Student: What chemical problem does this site on the PD-(D/E)XK nuclease family protein from Methylobacterium oryzae pose for a nanobody?

Tutor: Its helices, strands and loops put greasy side chains next to charges of both signs. A binder has to cover the former while leaving no buried charge without a partner. Every structure here, and every verdict on whether binding rises, falls or holds, comes from computation, not measurement.

Student: The target sequence is: MALSGRVRAGGTDRVVQGRVDRLALTVDTVHLADFKTGRPPEPGAPLPEAEAGQIALYARLLAQIYPGRTIRPVLVWTSGPVLRALGPDDVAAALDRIGIEA

The starting nanobody, numbered sequentially along its chain, is: EVQLQASGGGLVQAGGSLRLSCAASGSINDDYLLAWYRQSPGKERELVAKSLGGNRYYADSVKGRFTISNDAAKNTVDLQMNSLKPEDTAVYYCNAIDLESLLKLRPGFDVWGQGTQVTVSS

Computed backbone of the complex, before any changes:
Amino acid sequence: MALSGRVRAGGTDRVVQGRVDRLALTVDTVHLADFKTGRPPEPGAPLPEAEAGQIALYARLLAQIYPGRTIRPVLVWTSGPVLRALGPDDVAAALDRIGIEA
Amino acid sequence: EVQLQASGGGLVQAGGSLRLSCAASGSINDDYLLAWYRQSPGKERELVAKSLGGNRYYADSVKGRFTISNDAAKNTVDLQMNSLKPEDTAVYYCNAIDLESLLKLRPGFDVWGQGTQVTVSS
């Protein structure tokens, strides 16, 4: 699915464009899965930062497209499989680290 | 894809100064979020300073003592550390976020350098 939206970084508005592989929509929720083929994190390890940043950016765009719905992002490593969900604090921290303003 | 190499760490007495340098393998520009982080043993990694589009941000613990700067001619991002304290002892890491690649939702936007040890003796 193609996604497009706007974010602020460095005090300027920026256009985001890209594609998301898996979405599942309910009346109140957007489920987002992002699939990774690399090495999964060890149990209890922090979320891998680049992967968290990327899916957090997707989550920010989806919140703009589906206002009023809860966005539930999950990173999925196919080699395990290993699943790591991001909560709102995880999304906020990931966006802050990659320079996307709140 | 840019690669980063950090250098300039070492042992210094309290009150002293060090300059850390992070060399980039390719051009860095105003669309790169450049940052220095540090991690002390047993603690989480923390942001020290960041720079994006001429805007600078510093952790409260280093404000007035540390300065982040970049040199486009040398492709480096530097951290000048003055008035060093024992609590500044840590491994320092540089990081670059390529916003152009990130905003196109492409991989390879997030690059880390190897750490450089800074030890401040009392």

With that design as the reference, what does Leu99→Glu in CDR3 do?

Tutor: The binder's Leu99 only grazes the target's Ala9, Arg14 and Ile98. The substitution brings a large predicted loss, with no reliable binding pose. Despite the nearby arginine, a carboxylate may be costly in these partly nonpolar surroundings.

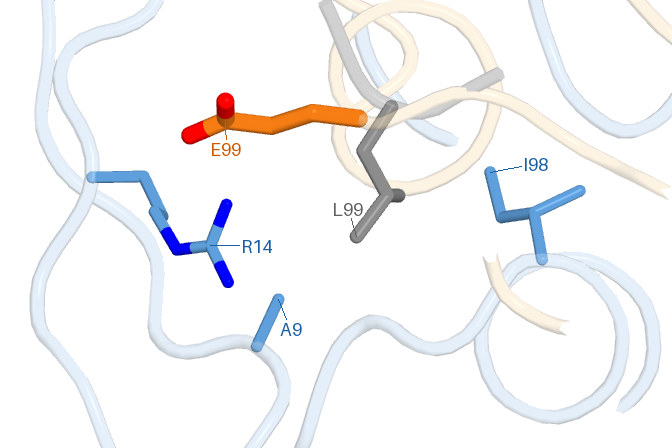
Leu99→Glu is overlaid on the reference pose near Ala9, Arg14 and Ile98, with the old side chain gray, the new one orange and target residues blue. Only one of the repeated predictions is pictured each time, with dashes for its possible hydrogen bonds; the text goes by what most predictions agree on, which may be fewer bonds.

Student: What about Asn29→Asp + Leu52→Phe + Leu99→Ile?

Tutor: Asn29 in CDR1 has no lasting target contact, Leu52 in CDR2 rests on the target's Ala9 and Gly10, and Leu99 sits at the fringe. This variant comes out ahead in the prediction and becomes the reference. Phe52 also reaches the target's Gly99, Asp29 and Ile99 add no contacts, and the binder's Leu33 loosens from Ile98. A flat ring plausibly suits a glycine-rich surface, though no single substitution can take the credit.

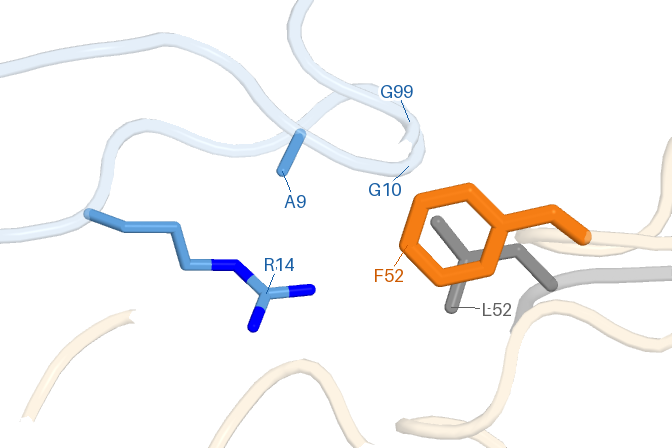
Leu52→Phe is shown with the target's Ala9, Gly10, Arg14 and Gly99.

Student: And Phe52→Leu + Leu105→Pro + Phe109→Tyr?

Tutor: Phe52 covers that alanine and glycine patch, while in CDR3 Leu105 meets the target's Gly18 and Tyr58, and Phe109 its Ala50 and Gln54. The predicted loss is large, and no dependable pose emerges. Proline could distort the loop, or leucine could leave the patch exposed, but the effects are inseparable.

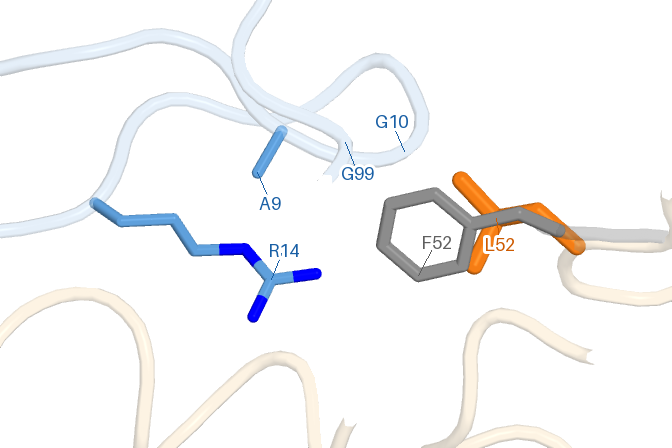
Phe52→Leu is overlaid on the reference pose beside Ala9, Gly10 and Gly99.

Student: How does Phe109→Gln fare?

Tutor: Phe109 lies against Ala50 and Gln54 on a target helix. The variant falls behind in the prediction. Gln109 holds no lasting contact, and the binder's Leu102 leaves Leu57. New contacts elsewhere, including a salt bridge from the binder's Glu100 to Arg14, apparently cannot replace the ring's broad face.

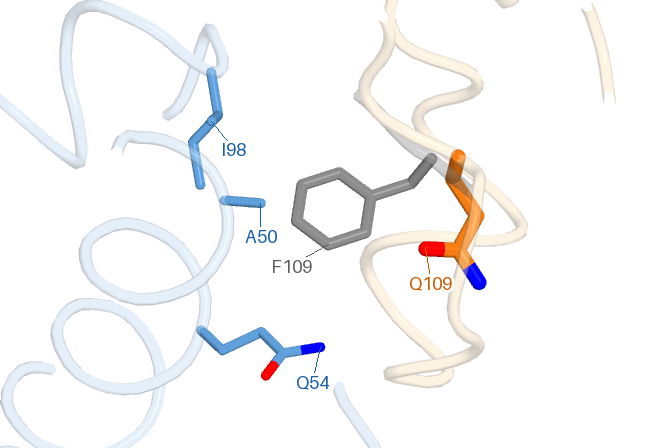
Phe109→Gln appears with the target's Ala50, Gln54 and Ile98.

Student: What happens with Leu105→Tyr + Phe109→Leu + Asp110→Gly?

Tutor: Leu105 touches Gly18 and Tyr58, Phe109 lines the helix, and Asp110 rests on Ala50 while forming a salt bridge with the target's Arg97. The result is a large predicted loss, without a credible pose. Added bulk at 105, the missing ring and the missing charge could each contribute.

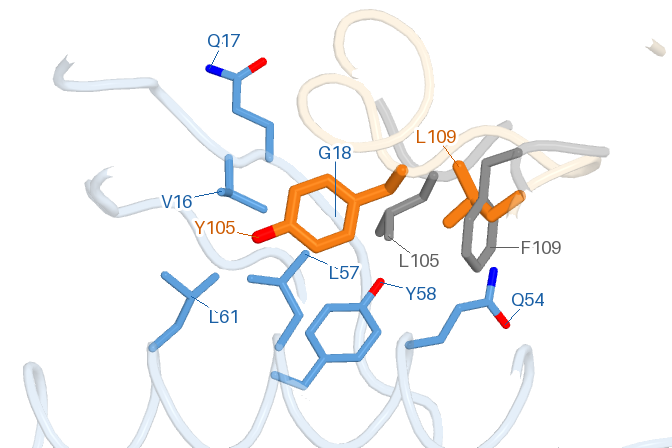
Leu105→Tyr + Phe109→Leu is overlaid on the reference pose near Val16, Gln54, Leu57 and Tyr58.

Student: And Asp31→Gly + Gly53→Thr + Leu103→Phe?

Tutor: Asp31 in CDR1 pairs with the target's Arg14, Leu103 in CDR3 leans on that same arginine, and Gly53 in CDR2 skims Gly10. This comes out far behind in the prediction, with its placement uncertain. Disturbing both partners of Arg14 may be responsible, though threonine could also crowd CDR2.

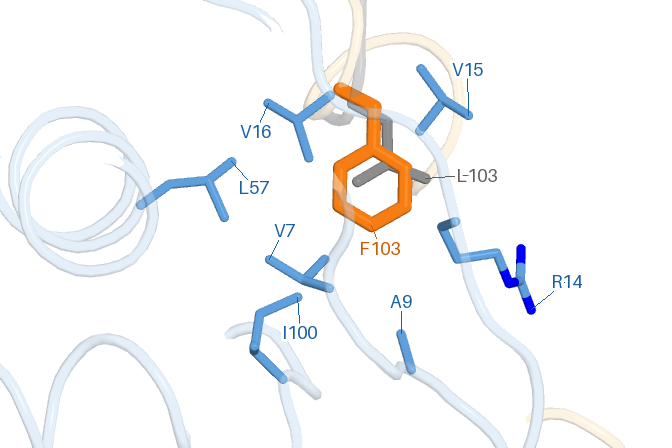
Leu103→Phe is shown among the target's Val7, Arg14, Val16 and Leu57.

Student: What does Leu33→Met do in CDR1?

Tutor: Leu33 lightly brushes the target's Arg97, Ile98 and Gly99. The prediction shows a large loss. Yet Met33 settles against Ile98 and Gly99, so the contacts do not explain the result.

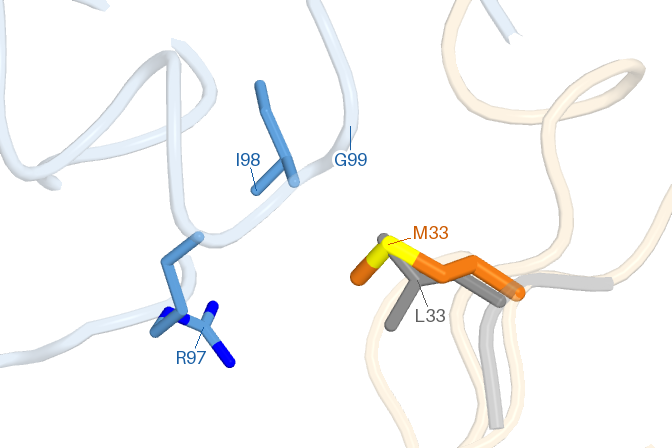
Leu33→Met is drawn beside the target's Arg97, Ile98 and Gly99.

Student: What about Phe109→Leu alone?

Tutor: Again the starting point is the ring against Ala50 and Gln54. The variant lands far behind in the prediction. Leu109 finds no stable contact and Leu102 slips off Leu57, although the binder's Leu33, Ile99 and Glu100 gain contacts. Being hydrophobic seems insufficient here, and the ring's reach or flatness probably matters.

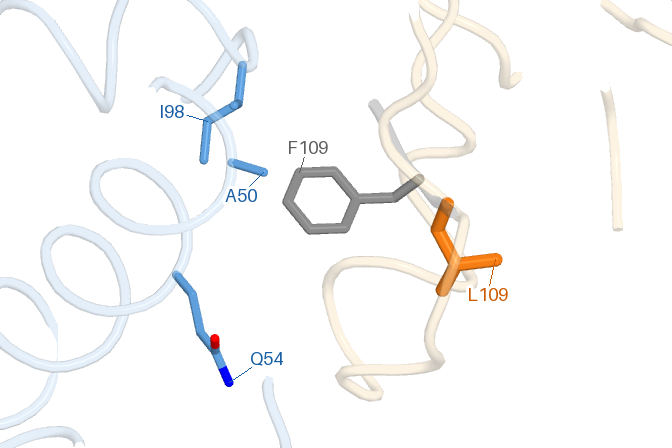
Phe109→Leu appears with the target's Ala50, Gln54 and Ile98.

Student: And Leu102→Ile in CDR3?

Tutor: Leu102 nestles among the target's Leu57, Ile98 and Ile100. A large predicted loss follows. Ile102 keeps only Ile98, while the binder's Ile97 picks up Arg97. Isoleucine branches closer to the backbone, which probably keeps it from spanning this hydrophobic cluster.

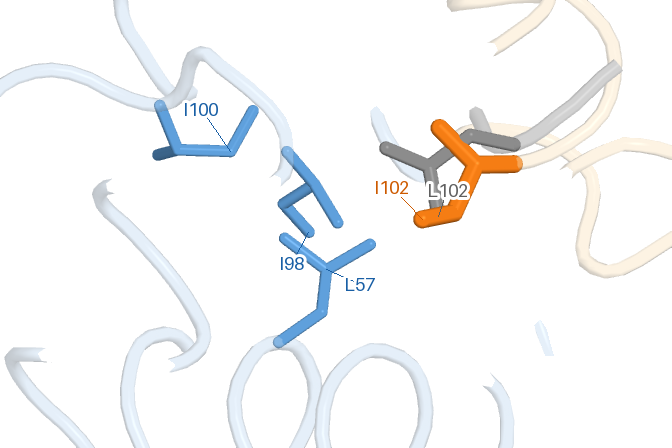
Leu102→Ile is shown with the target's Leu57, Ile98 and Ile100.

Student: How does Phe109→Tyr do by itself?

Tutor: Phe109 meets Ala50 and Gln54 through packing alone. This is a predicted gain, and the variant becomes the reference. Tyr109 still lies on Ala50 and now hydrogen-bonds to the backbone of Ala50 and Gln54. It likely preserves the aromatic fit while adding a polar anchor, something the earlier triple substitution concealed.

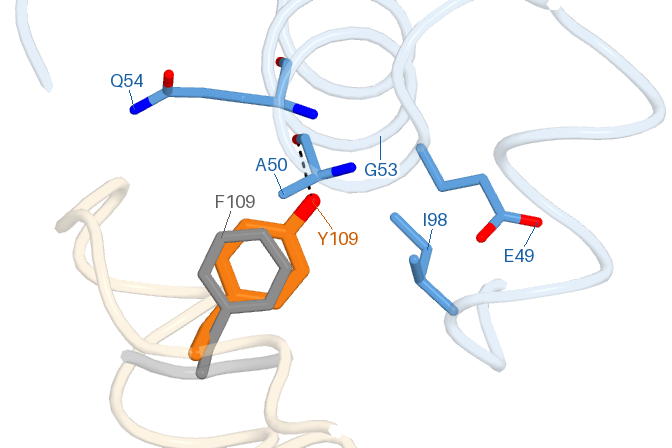
Phe109→Tyr is drawn against the target's Ala50, Gly53 and Gln54.

Student: What comes of Phe52→Ile + Leu103→Gln + Leu105→Thr?

Tutor: Phe52 covers Ala9, Gly10 and Gly99. Leu103 rests on Arg14 and shares a backbone hydrogen bond with the target's Gln17. Leu105 contacts Val16, Gly18, Leu57 and Tyr58, and its backbone bonds to Gln54. The combination is far behind in the prediction and has no convincing pose. Removing so much nonpolar surface at once may be the cause.

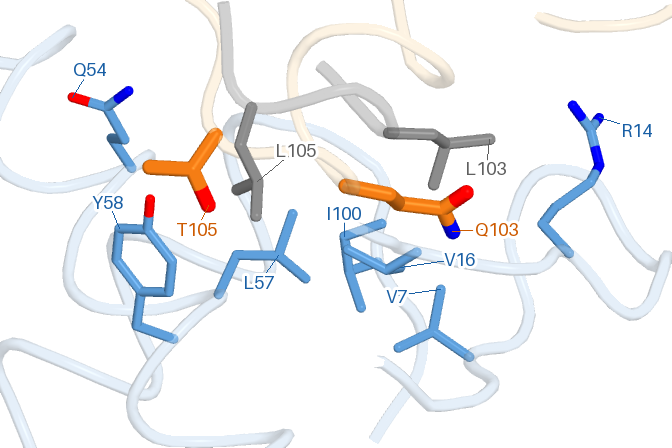
Leu103→Gln + Leu105→Thr is overlaid on the reference pose near Arg14, Val16, Leu57 and Tyr58.

Student: And Leu105→Gly?

Tutor: Leu105 has those four packing partners and the bond to Gln54. The variant comes out ahead in the prediction and is the new reference. Gly105 merely skims Gln17, Gln54 and Tyr58, while Leu103 now reaches Leu57. Glycine may let the loop relax into a better fit, though the contacts alone do not account for the gain.

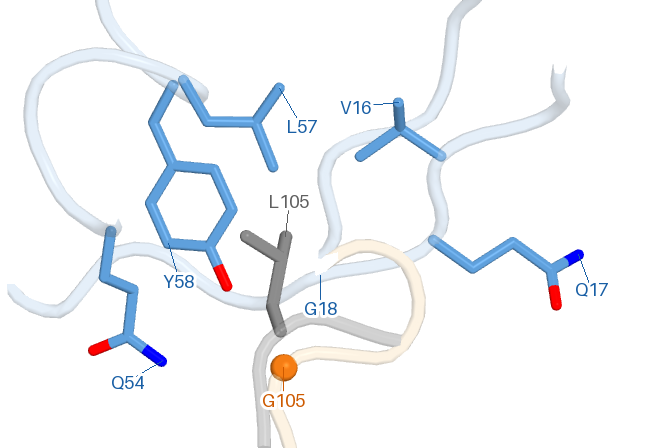
Leu105→Gly is shown with the target's Val16, Gln17, Gln54, Leu57 and Tyr58.

Student: What does Asp31→Arg do?

Tutor: Asp31 forms the salt bridge with Arg14. The predicted loss is large, leaving no trustworthy pose. Reversing the charge presumably turns an attraction into a repulsion.

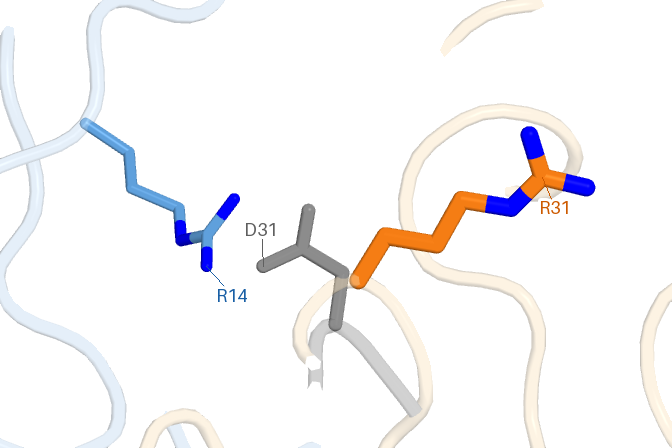
Asp31→Arg is drawn beside the target's Arg14.

Student: And Asp110→Trp?

Tutor: Asp110 sits on Ala50 and pairs with Arg97. This falls far behind in the prediction, with no well-defined pose. Tryptophan cannot balance the arginine's charge, and its bulk may also obstruct the approach.

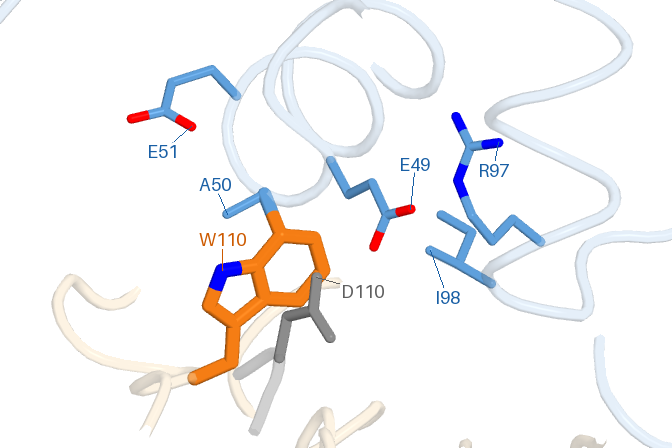
Asp110→Trp appears among the target's Glu49, Ala50 and Arg97.

Student: What about Leu33→Ile + Phe52→Leu + Gly105→Asn?

Tutor: Leu33 and Gly105 touch the target only lightly, while Phe52 covers its usual patch. The set gives a large predicted loss and cannot be placed reliably. Losing the ring or restricting the loop could matter, but neither is isolated.

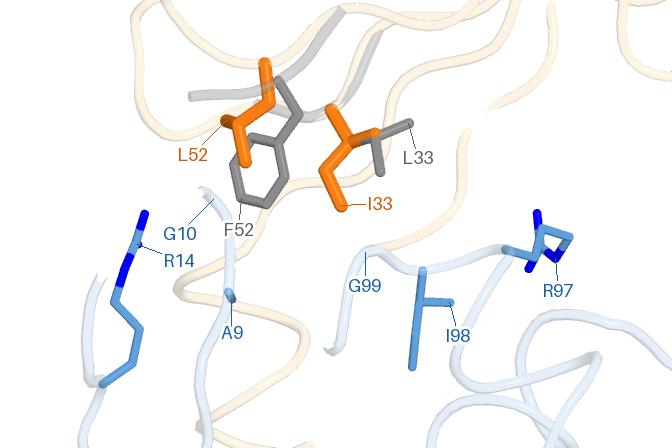
Phe52→Leu + Leu33→Ile is overlaid on the reference pose near Ala9, Gly10, Ile98 and Gly99.

Student: And Leu33→Gln + Phe52→Lys + Asn95→Tyr?

Tutor: Leu33 borders the target's Arg97 to Gly99, Phe52 lies on Ala9, Gly10 and Gly99, and Asn95 in CDR3 grazes Arg97. The prediction puts this far behind. The binder shifts: Gln33 packs on Ile98 and bonds to the backbone there and at Arg97, while Lys52 and Tyr95 hardly engage. The binder's Lys50 abandons the target's Asp96 for Glu49, which loses its salt bridge to framework Arg45. The new polar contacts seem a poor trade for the original arrangement.

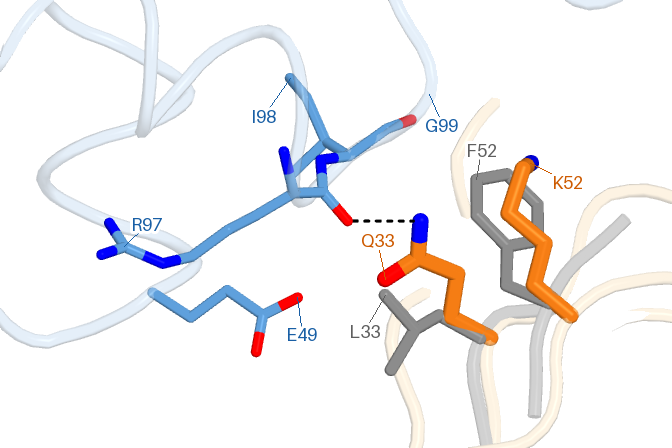
Phe52→Lys + Leu33→Gln is shown near Glu49, Arg97, Ile98 and Gly99, with the old binder overlaid on the new pose.

Student: How does Leu102→Ala fare?

Tutor: Leu102 bridges the target's Leu57 and Ile98. Here there is a large predicted loss and no settled pose. A methyl group probably leaves a gap between them, consistent with isoleucine's shorter reach also being costly.

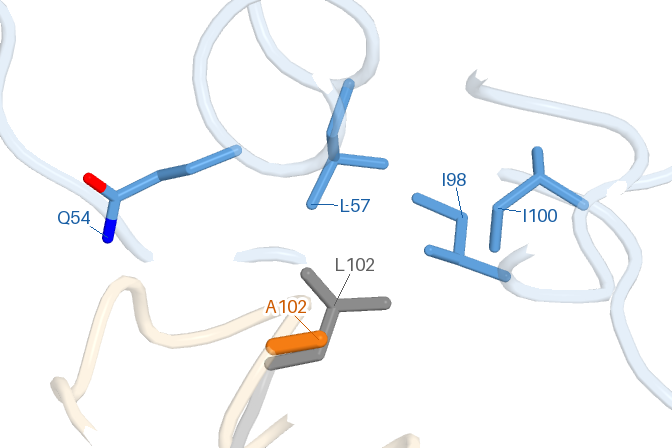
Leu102→Ala is overlaid on the reference pose beside Leu57, Ile98 and Ile100.

Student: Which design is best overall?

Tutor: The one carrying Asn29→Asp + Leu52→Phe + Leu99→Ile + Leu105→Gly + Phe109→Tyr. It is far ahead of the start in the prediction, with a confidently modelled interface.

Its sequence is: EVQLQASGGGLVQAGGSLRLSCAASGSIDDDYLLAWYRQSPGKERELVAKSFGGNRYYADSVKGRFTISNDAAKNTVDLQMNSLKPEDTAVYYCNAIDIESLLKGRPGYDVWGQGTQVTVSS

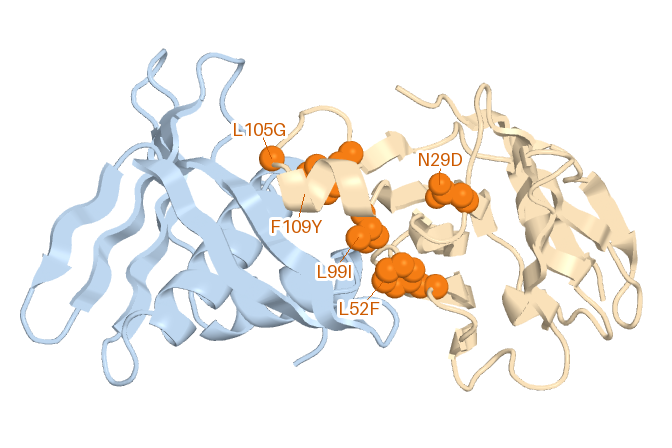
The whole final complex has the target in pale blue, the binder in pale orange and the side chains that differ from the start as orange spheres.

Student: So what does this target want from a binder?

Tutor: The predictions favor a hydrophobic center built from CDR3, with Leu102 spanning the target's Leu57 and Ile98, supported by Ile97 and Leu103. They favor tyrosine at 109, where it can pack on the helix and bond to its backbone, and glycine over leucine at 105. Phenylalanine at 52 appears to suit the Ala9, Gly10 and Gly99 patch, though it is never tested alone.

Around that center, the modelled interface matches charges: the binder's Asp31 and Asp110 meet Arg14 and Arg97, while its Arg45 and Lys50 meet Glu49 and Asp96. The predictions argue against giving up either aspartate, shortening or reshaping Leu102, removing the ring at 109, or placing glutamate at 99 or methionine at 33.